Designing a minibinder against a DUF309 domain protein

A tryptophan sits on a helix of the DUF309 domain-containing protein from Chloroflexineae, its broad ring forming a largely nonpolar patch with a histidine, an alanine and a valine. Elsewhere on this target's site lie a second tryptophan and a run of positively charged side chains.

The target sequence: MGSSDHQCSEAADALVCGIHLFNQGEFWHAHEQWEICWRAAQGMDADFYQALIQSAAALVKWRQGNLRGLRLNWAKAQRRLSRLPSFYRGIDLARLQTAMTALVNDPELASAPVLDLPPAQ

The starting binder, 80 residues long: QEELTPEEFAEENREYRIGRRLMMRAYRQAKAEGNEAAMQLVDYYFGDYEGLKENPEAFRIIENLAAAVPESDDDYESMQ

This is the structural model for those sequences.
Amino acid sequence: MGSSDHQCSEAADALVCGIHLFNQGEFWHAHEQWEICWRAAQGMDADFYQALIQSAAALVKWRQGNLRGLRLNWAKAQRRLSRLPSFYRGIDLARLQTAMTALVNDPELASAPVLDLPPAQ
Amino acid sequence: QEELTPEEFAEENREYRIGRRLMMRAYRQAKAEGNEAAMQLVDYYFGDYEGLKENPEAFRIIENLAAAVPESDDDYESMQ
Repeated sequence: MGSSDHQCSEAADALVCGIHLFNQGEFWHAHEQWEICWRAAQGMDADFYQALIQSAAALVKWRQGNLRGLRLNWAKAQRRLSRLPSFYRGIDLARLQTAMTALVNDPELASAPVLDLPPAQ
Repeated sequence: QEELTPEEFAEENREYRIGRRLMMRAYRQAKAEGNEAAMQLVDYYFGDYEGLKENPEAFRIIENLAAAVPESDDDYESMQ
């Protein structure tokens, strides 16, 4: 697992902290942050956080060379993304879907996807 | 992928939450014990609860680790 000393400990918002961790390749820890959001979420927010969680889980498996785990988790994430707008809570979900689809189709040559940070308030 | 019914979605969500909670609790306990082999076992099955259920020996080990985690620690962990 990644180093906990390099985690985004200063974020007030678990969504944003998870994005920072995800973009650093700390997929397991991003998953932990997004669970905080997910546990109280309902409706489209639940689908959104679950899609992020399952995308991160897919990338954990990808990094392990576990293509079954990659495909299983991505399928679950993709089913949730299909129920969401292409842009939600400041995140370009269509871009995520495109990047993950490319990764699943060519895991040996793909790069890890990157999420944009939502605009600051 | 095949469309799921609302009931199938609910079951998939429930199973994922159960597996995820189990894995996260087991990993925390393994880390607290300094048990690197157990940490590797949990890491192997992370995101693969279906595969874990097909391996009874691994499932028993992970369940025992998760059961050692106090319920109140889960509450504090969820607040981070």

Every structure and binding verdict here comes from computation, with no experiment behind it. A script picks the swaps, and each mutant is built on and compared with the best design so far, the incumbent. All swaps are in the binder.

Due to p.Phe9Tyr + p.Phe46Trp, the predicted interaction is undermined. In the incumbent, Phe9 on the first helix lies against the target's Arg79, Arg80 and Arg83, while loop residue Phe46 covers target Trp28, His31, Ala57 and Val60. Both swaps add bulk and a polar group, which may fit poorly, but the mutant has no reliable pose to check.

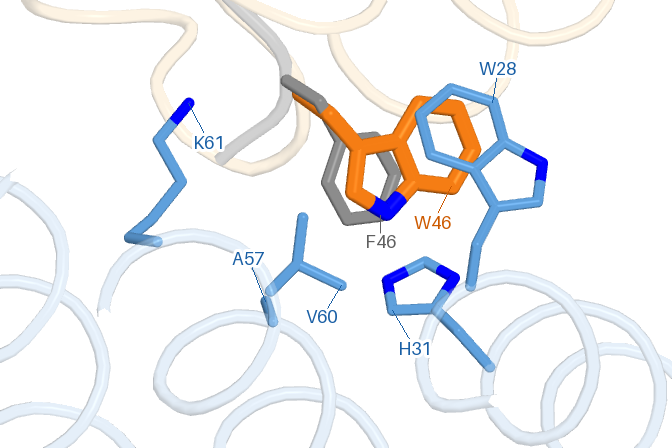
The p.Phe46Trp swap laid onto the incumbent's pose, with the old side chain gray, the new one orange, and target Trp28, His31, Ala57, Val60 and Lys61 blue. In every panel, a dashed line is a polar contact in that particular model; the description keeps to bonds found in a majority of the models.

Within the binder, the p.Tyr16Arg + p.Gln80Met change decreases its predicted affinity for the target. Tyr16, on the first helix, rests on target Ile53 and Gln54, whereas the binder's terminal Gln80 has no lasting partner. The mutant's placement is uncertain, though trading a ring for a positive charge near an arginine-rich surface is a plausible cost.

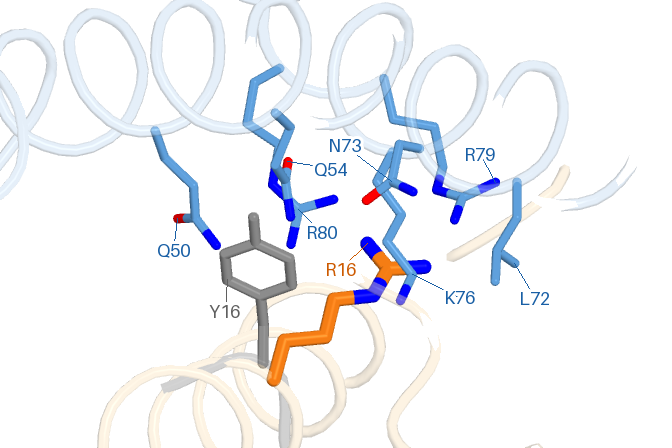
The p.Tyr16Arg swap laid onto the incumbent's pose, with target Gln50, Gln54, Lys76 and Arg80.

If I had to sum up the prediction for p.Leu4Gln + p.Glu50Val in a word, it'd be worse. The binder's Leu4, in the opening loop, leans on target Arg79, and its third-helix Glu50 forms a salt bridge with target Lys76. Glutamine is more polar than leucine and valine cannot pair with a charge, so either could matter. No trustworthy pose emerges.

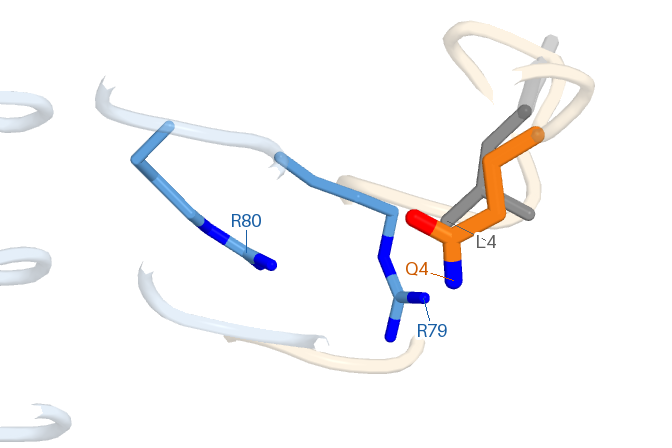
The p.Leu4Gln swap laid onto the incumbent's pose, beside target Arg79 and Arg80.

If p.Arg17Phe + p.Ser78Pro is made, binding to the target is predicted to be poorer. Arg17 on the binder's first helix lies against target Trp38, and Ser78 in its tail makes no steady contact. Arginine often sits well on an aromatic face, but with the mutant's position unresolved, the contacts cannot establish the cause.

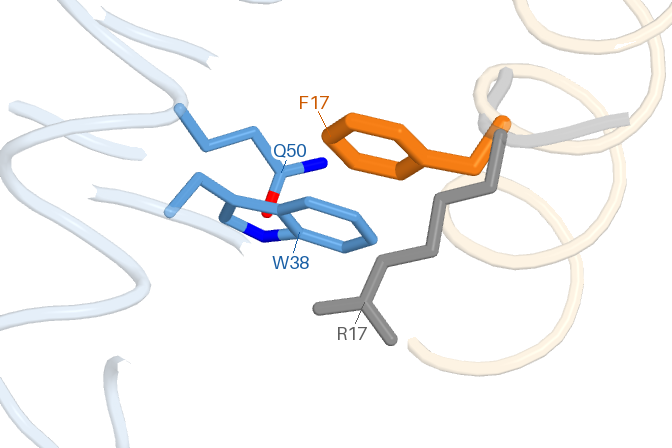
The p.Arg17Phe swap with target Trp38 and Gln50.

Note on p.Phe46His + p.Glu50His: predicted binding goes down. One histidine replaces the ring on the target's Trp28 patch with a smaller, more polar one, and the other removes the acid facing target Lys76. Either could hurt, and the modelled complex is too uncertain to separate them.

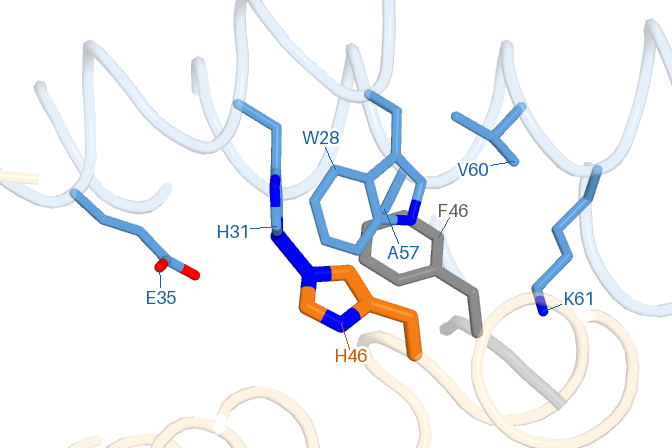
The p.Phe46His swap among target Trp28, His31, Glu35, Ala57, Val60 and Lys61.

Here's my read on p.Asp43Leu + p.Ser78Pro: probably a large gain in affinity, as modelled. Asp43, on the binder's second helix, offers only a backbone hydrogen bond with target Lys61. Leucine keeps that bond and settles against target Trp28, while binder Met24 picks up target His31. Pro78 stays unengaged, so replacing a charge with a hydrocarbon beside the tryptophan is the likelier explanation, though it is not tested alone. Both swaps carry forward.

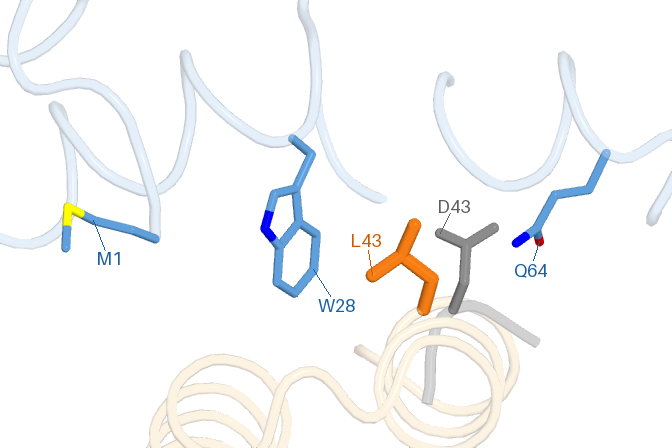
The p.Asp43Leu swap with target Met1, Trp28 and Gln64.

Due to p.Glu8Gln + p.Arg17Leu, the predicted interaction is severely undermined. The binder's Glu8, on the first helix, has no stable partner, while its Arg17 touches target Trp38. The mutant cannot be placed with confidence, so losing the arginine is only a suspected cause.

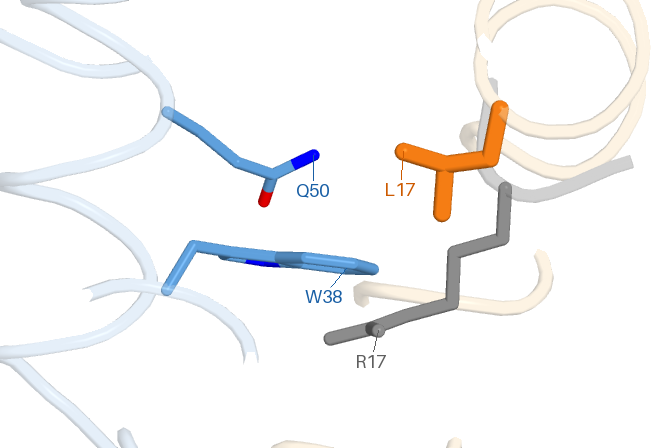
The p.Arg17Leu swap with target Trp38 and Gln50.

Within the binder, the p.Arg17Leu + p.Tyr44Glu change sharply decreases its expected affinity. Leu17 still touches target Trp38, and Glu44 on the second helix keeps tyrosine's backbone bond with target Lys61. The losses appear nearby: binder Tyr16 leaves Trp38, and binder Arg20 drops its hydrogen bond to target His31. Arg17 may help seat the first helix, but it is never swapped alone.

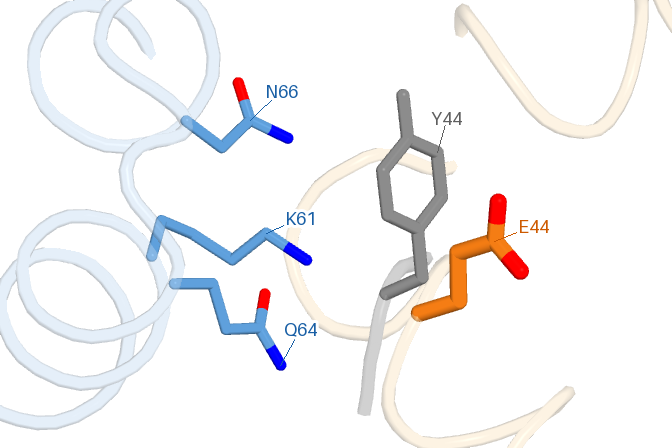
The p.Tyr44Glu swap with target Lys61, Gln64 and Asn66.

If I had to sum up the prediction for p.Phe46Met + p.Glu50Leu, it'd be much worse. The binder gives up the flat ring against target Trp28, His31 and Ala57, along with its salt bridge to target Lys76. No dependable pose results, but hydrophobicity alone seems an inadequate substitute at one or both positions.

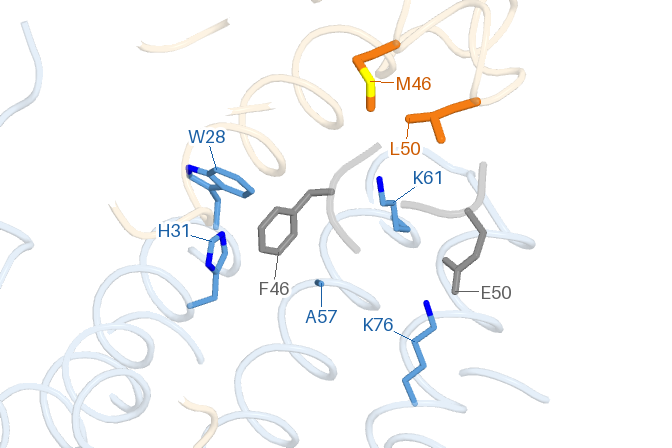
The p.Phe46Met + p.Glu50Leu swaps laid onto the incumbent's pose, with target Trp28, His31, Ala57, Lys61 and Lys76.

If p.Phe9Asp + p.Asp74Pro is made, binding is expected to be better. Where Phe9 lies against the target's arginines, Asp9 forms salt bridges with Arg80 and Arg83, although binder Glu12 and Asn13 lose their bonds to Arg80. Tail position 74 only grazes target Arg39 before and after. Farther off, binder Tyr44 and Gly47 gain backbone bonds with target Asn66 and Lys76 respectively, and binder Asp48 meets target Leu72. Charge pairing may help, but so may these wider adjustments. Both swaps join the incumbent.

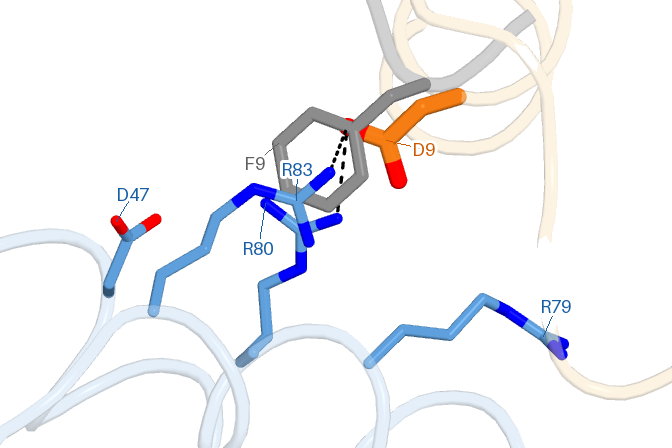
The p.Phe9Asp swap with target Asp47, Arg79, Arg80 and Arg83.

Note on p.Leu4Tyr: predicted binding goes down steeply. Tyrosine leans on target Arg79 as leucine does, and some bonds to target Arg80 return. However, binder Tyr16 parts from target Gln50 and Gln54, and binder Met24 from target His31. The bulkier ring may nudge the first helix out of its seat.

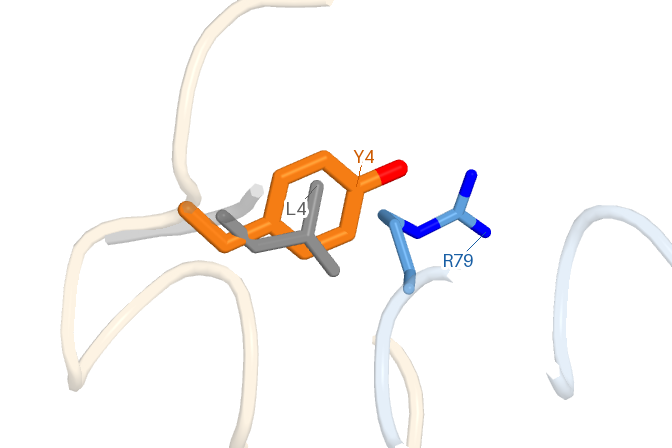
The p.Leu4Tyr swap beside target Arg79, with the incumbent laid onto the mutant's pose.

Here's my read on p.Lys31Glu + p.Glu50Asp: probably a large loss in computed affinity. Binder position 31, on the first helix, has no steady contact either way. Asp50 keeps the negative charge but loses the bridge to target Lys76, and binder Leu43 loses its backbone bond with target Lys61. Aspartate is one carbon shorter than glutamate, suggesting that reach matters, though the companion swap may contribute.

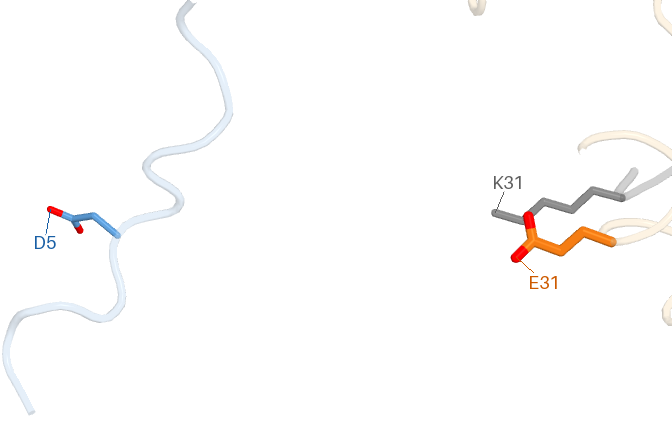
The p.Lys31Glu swap with target Asp5.

Due to p.Asp9Phe + p.Leu43Asp, the modelled interaction is badly undermined. Both swaps restore starting residues. Phe9 trades salt bridges for contact along the target's arginines, while Asp43 leaves target Trp28 and hydrogen bonds to target Gln64. Binder Met24 also loses target His31. This fits a benefit from nonpolar cover on Trp28, without isolating it.

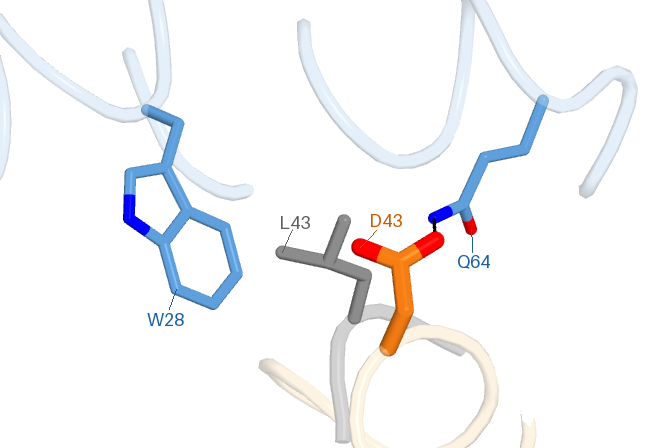
The p.Leu43Asp swap with target Trp28 and Gln64.

Within the binder, the p.Gly47Phe change increases its predicted affinity for the target. This loop glycine offers just a backbone bond with target Lys76. Phenylalanine spreads over target Trp28, His31, Ala57, Val60 and Lys61, and the backbone bond moves to target Asn73. The pose shifts, with binder Tyr16 leaving target Gln50 and Gln54 for Glu35. This lone swap earns the credit, probably by filling the nonpolar patch, and it carries forward.

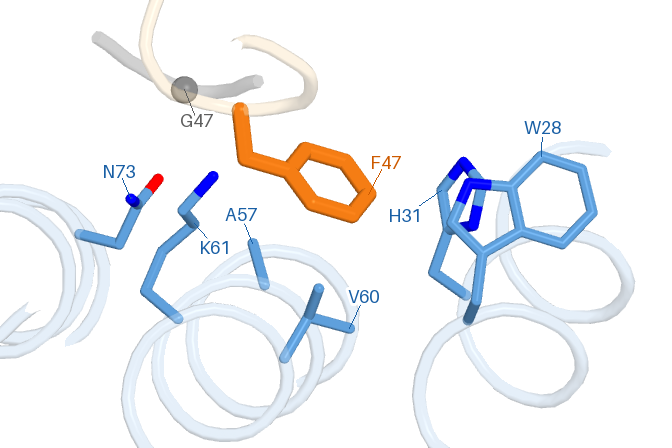
The p.Gly47Phe swap among target Trp28, His31, Ala57, Val60, Lys61 and Asn73.

If I had to sum up the prediction for p.Leu43Phe + p.Tyr44Phe in a word, it'd be neutral. In the shifted pose, Leu43 makes only a backbone bond with target Gln64. Phe43 keeps it and adds contact with target Met1, Trp28, Val60 and Gln64, while Phe44 retains the backbone bond with target Lys61. Perhaps binder Phe47 already covers enough of the patch. The incumbent stays.

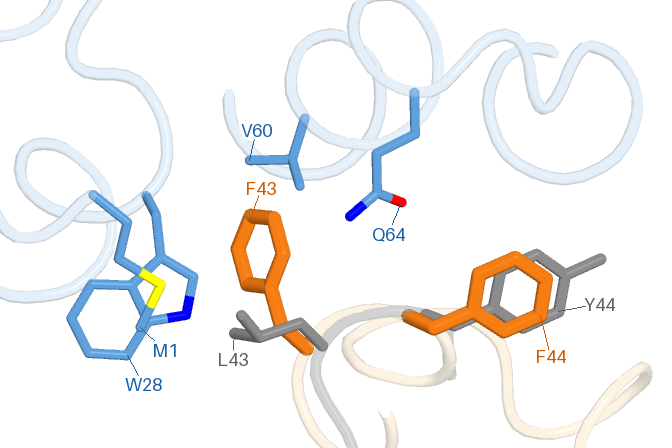
The p.Leu43Phe + p.Tyr44Phe swaps with target Met1, Trp28, Val60 and Gln64.

If p.Asp9Phe is made, predicted binding is likely to be comparable. Salt bridges to target Arg80 and Arg83 give way to a ring lying against those residues and Arg79. Arginine can partner either an acid or an aromatic face, and here the two seem about equally useful. The incumbent keeps Asp9.

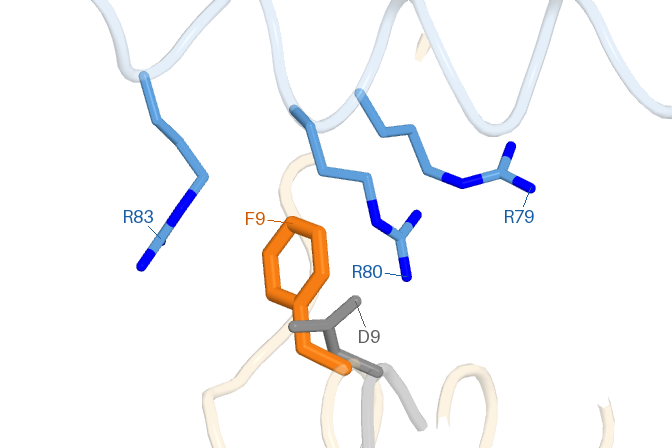
The p.Asp9Phe swap with target Arg79, Arg80 and Arg83.

The best design overall carries p.Phe9Asp + p.Asp43Leu + p.Gly47Phe + p.Asp74Pro + p.Ser78Pro. It is predicted to bind far better than the start, with a confidently modelled interface.

Its sequence: QEELTPEEDAEENREYRIGRRLMMRAYRQAKAEGNEAAMQLVLYYFFDYEGLKENPEAFRIIENLAAAVPESDPDYEPMQ

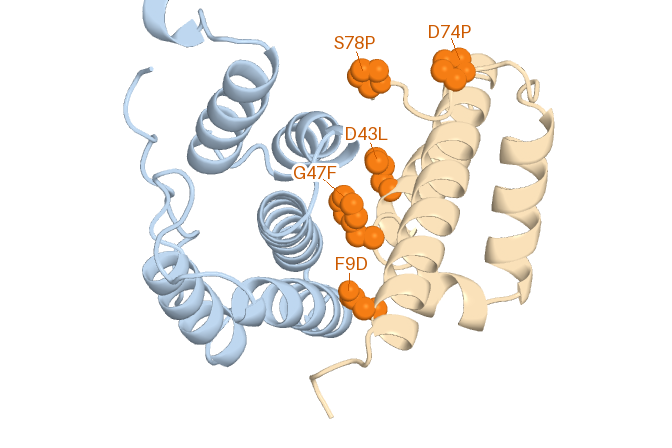
The final complex, with the target pale blue, the binder pale orange and the side chains that differ from the start as orange spheres.

The predictions favor a binder that covers the target's Trp28 patch with nonpolar side chains. The clearest case is phenylalanine at binder position 47, next to Phe46, which still touches Trp28. Leucine and phenylalanine both appear acceptable at 43, while backbone bonds tie this stretch to target Lys61, Gln64 and Asn73.

Against the target's positive surface, they favor binder Glu50 reaching Lys76, Leu4 resting on Arg79, and either aspartate or phenylalanine at position 9. The best model also pairs binder Glu12 with target Arg79 and Arg80, Glu54 with target Arg68, and Arg20 with target Glu35, though none of these is swapped. Binder Tyr16 and Arg17 cover target Trp38.

The predictions argue directly against tyrosine at binder position 4. They also discourage aspartate at 43, shortening or neutralizing Glu50, and replacing Tyr16, Arg17 or Phe46, although those cautions all rest on paired swaps.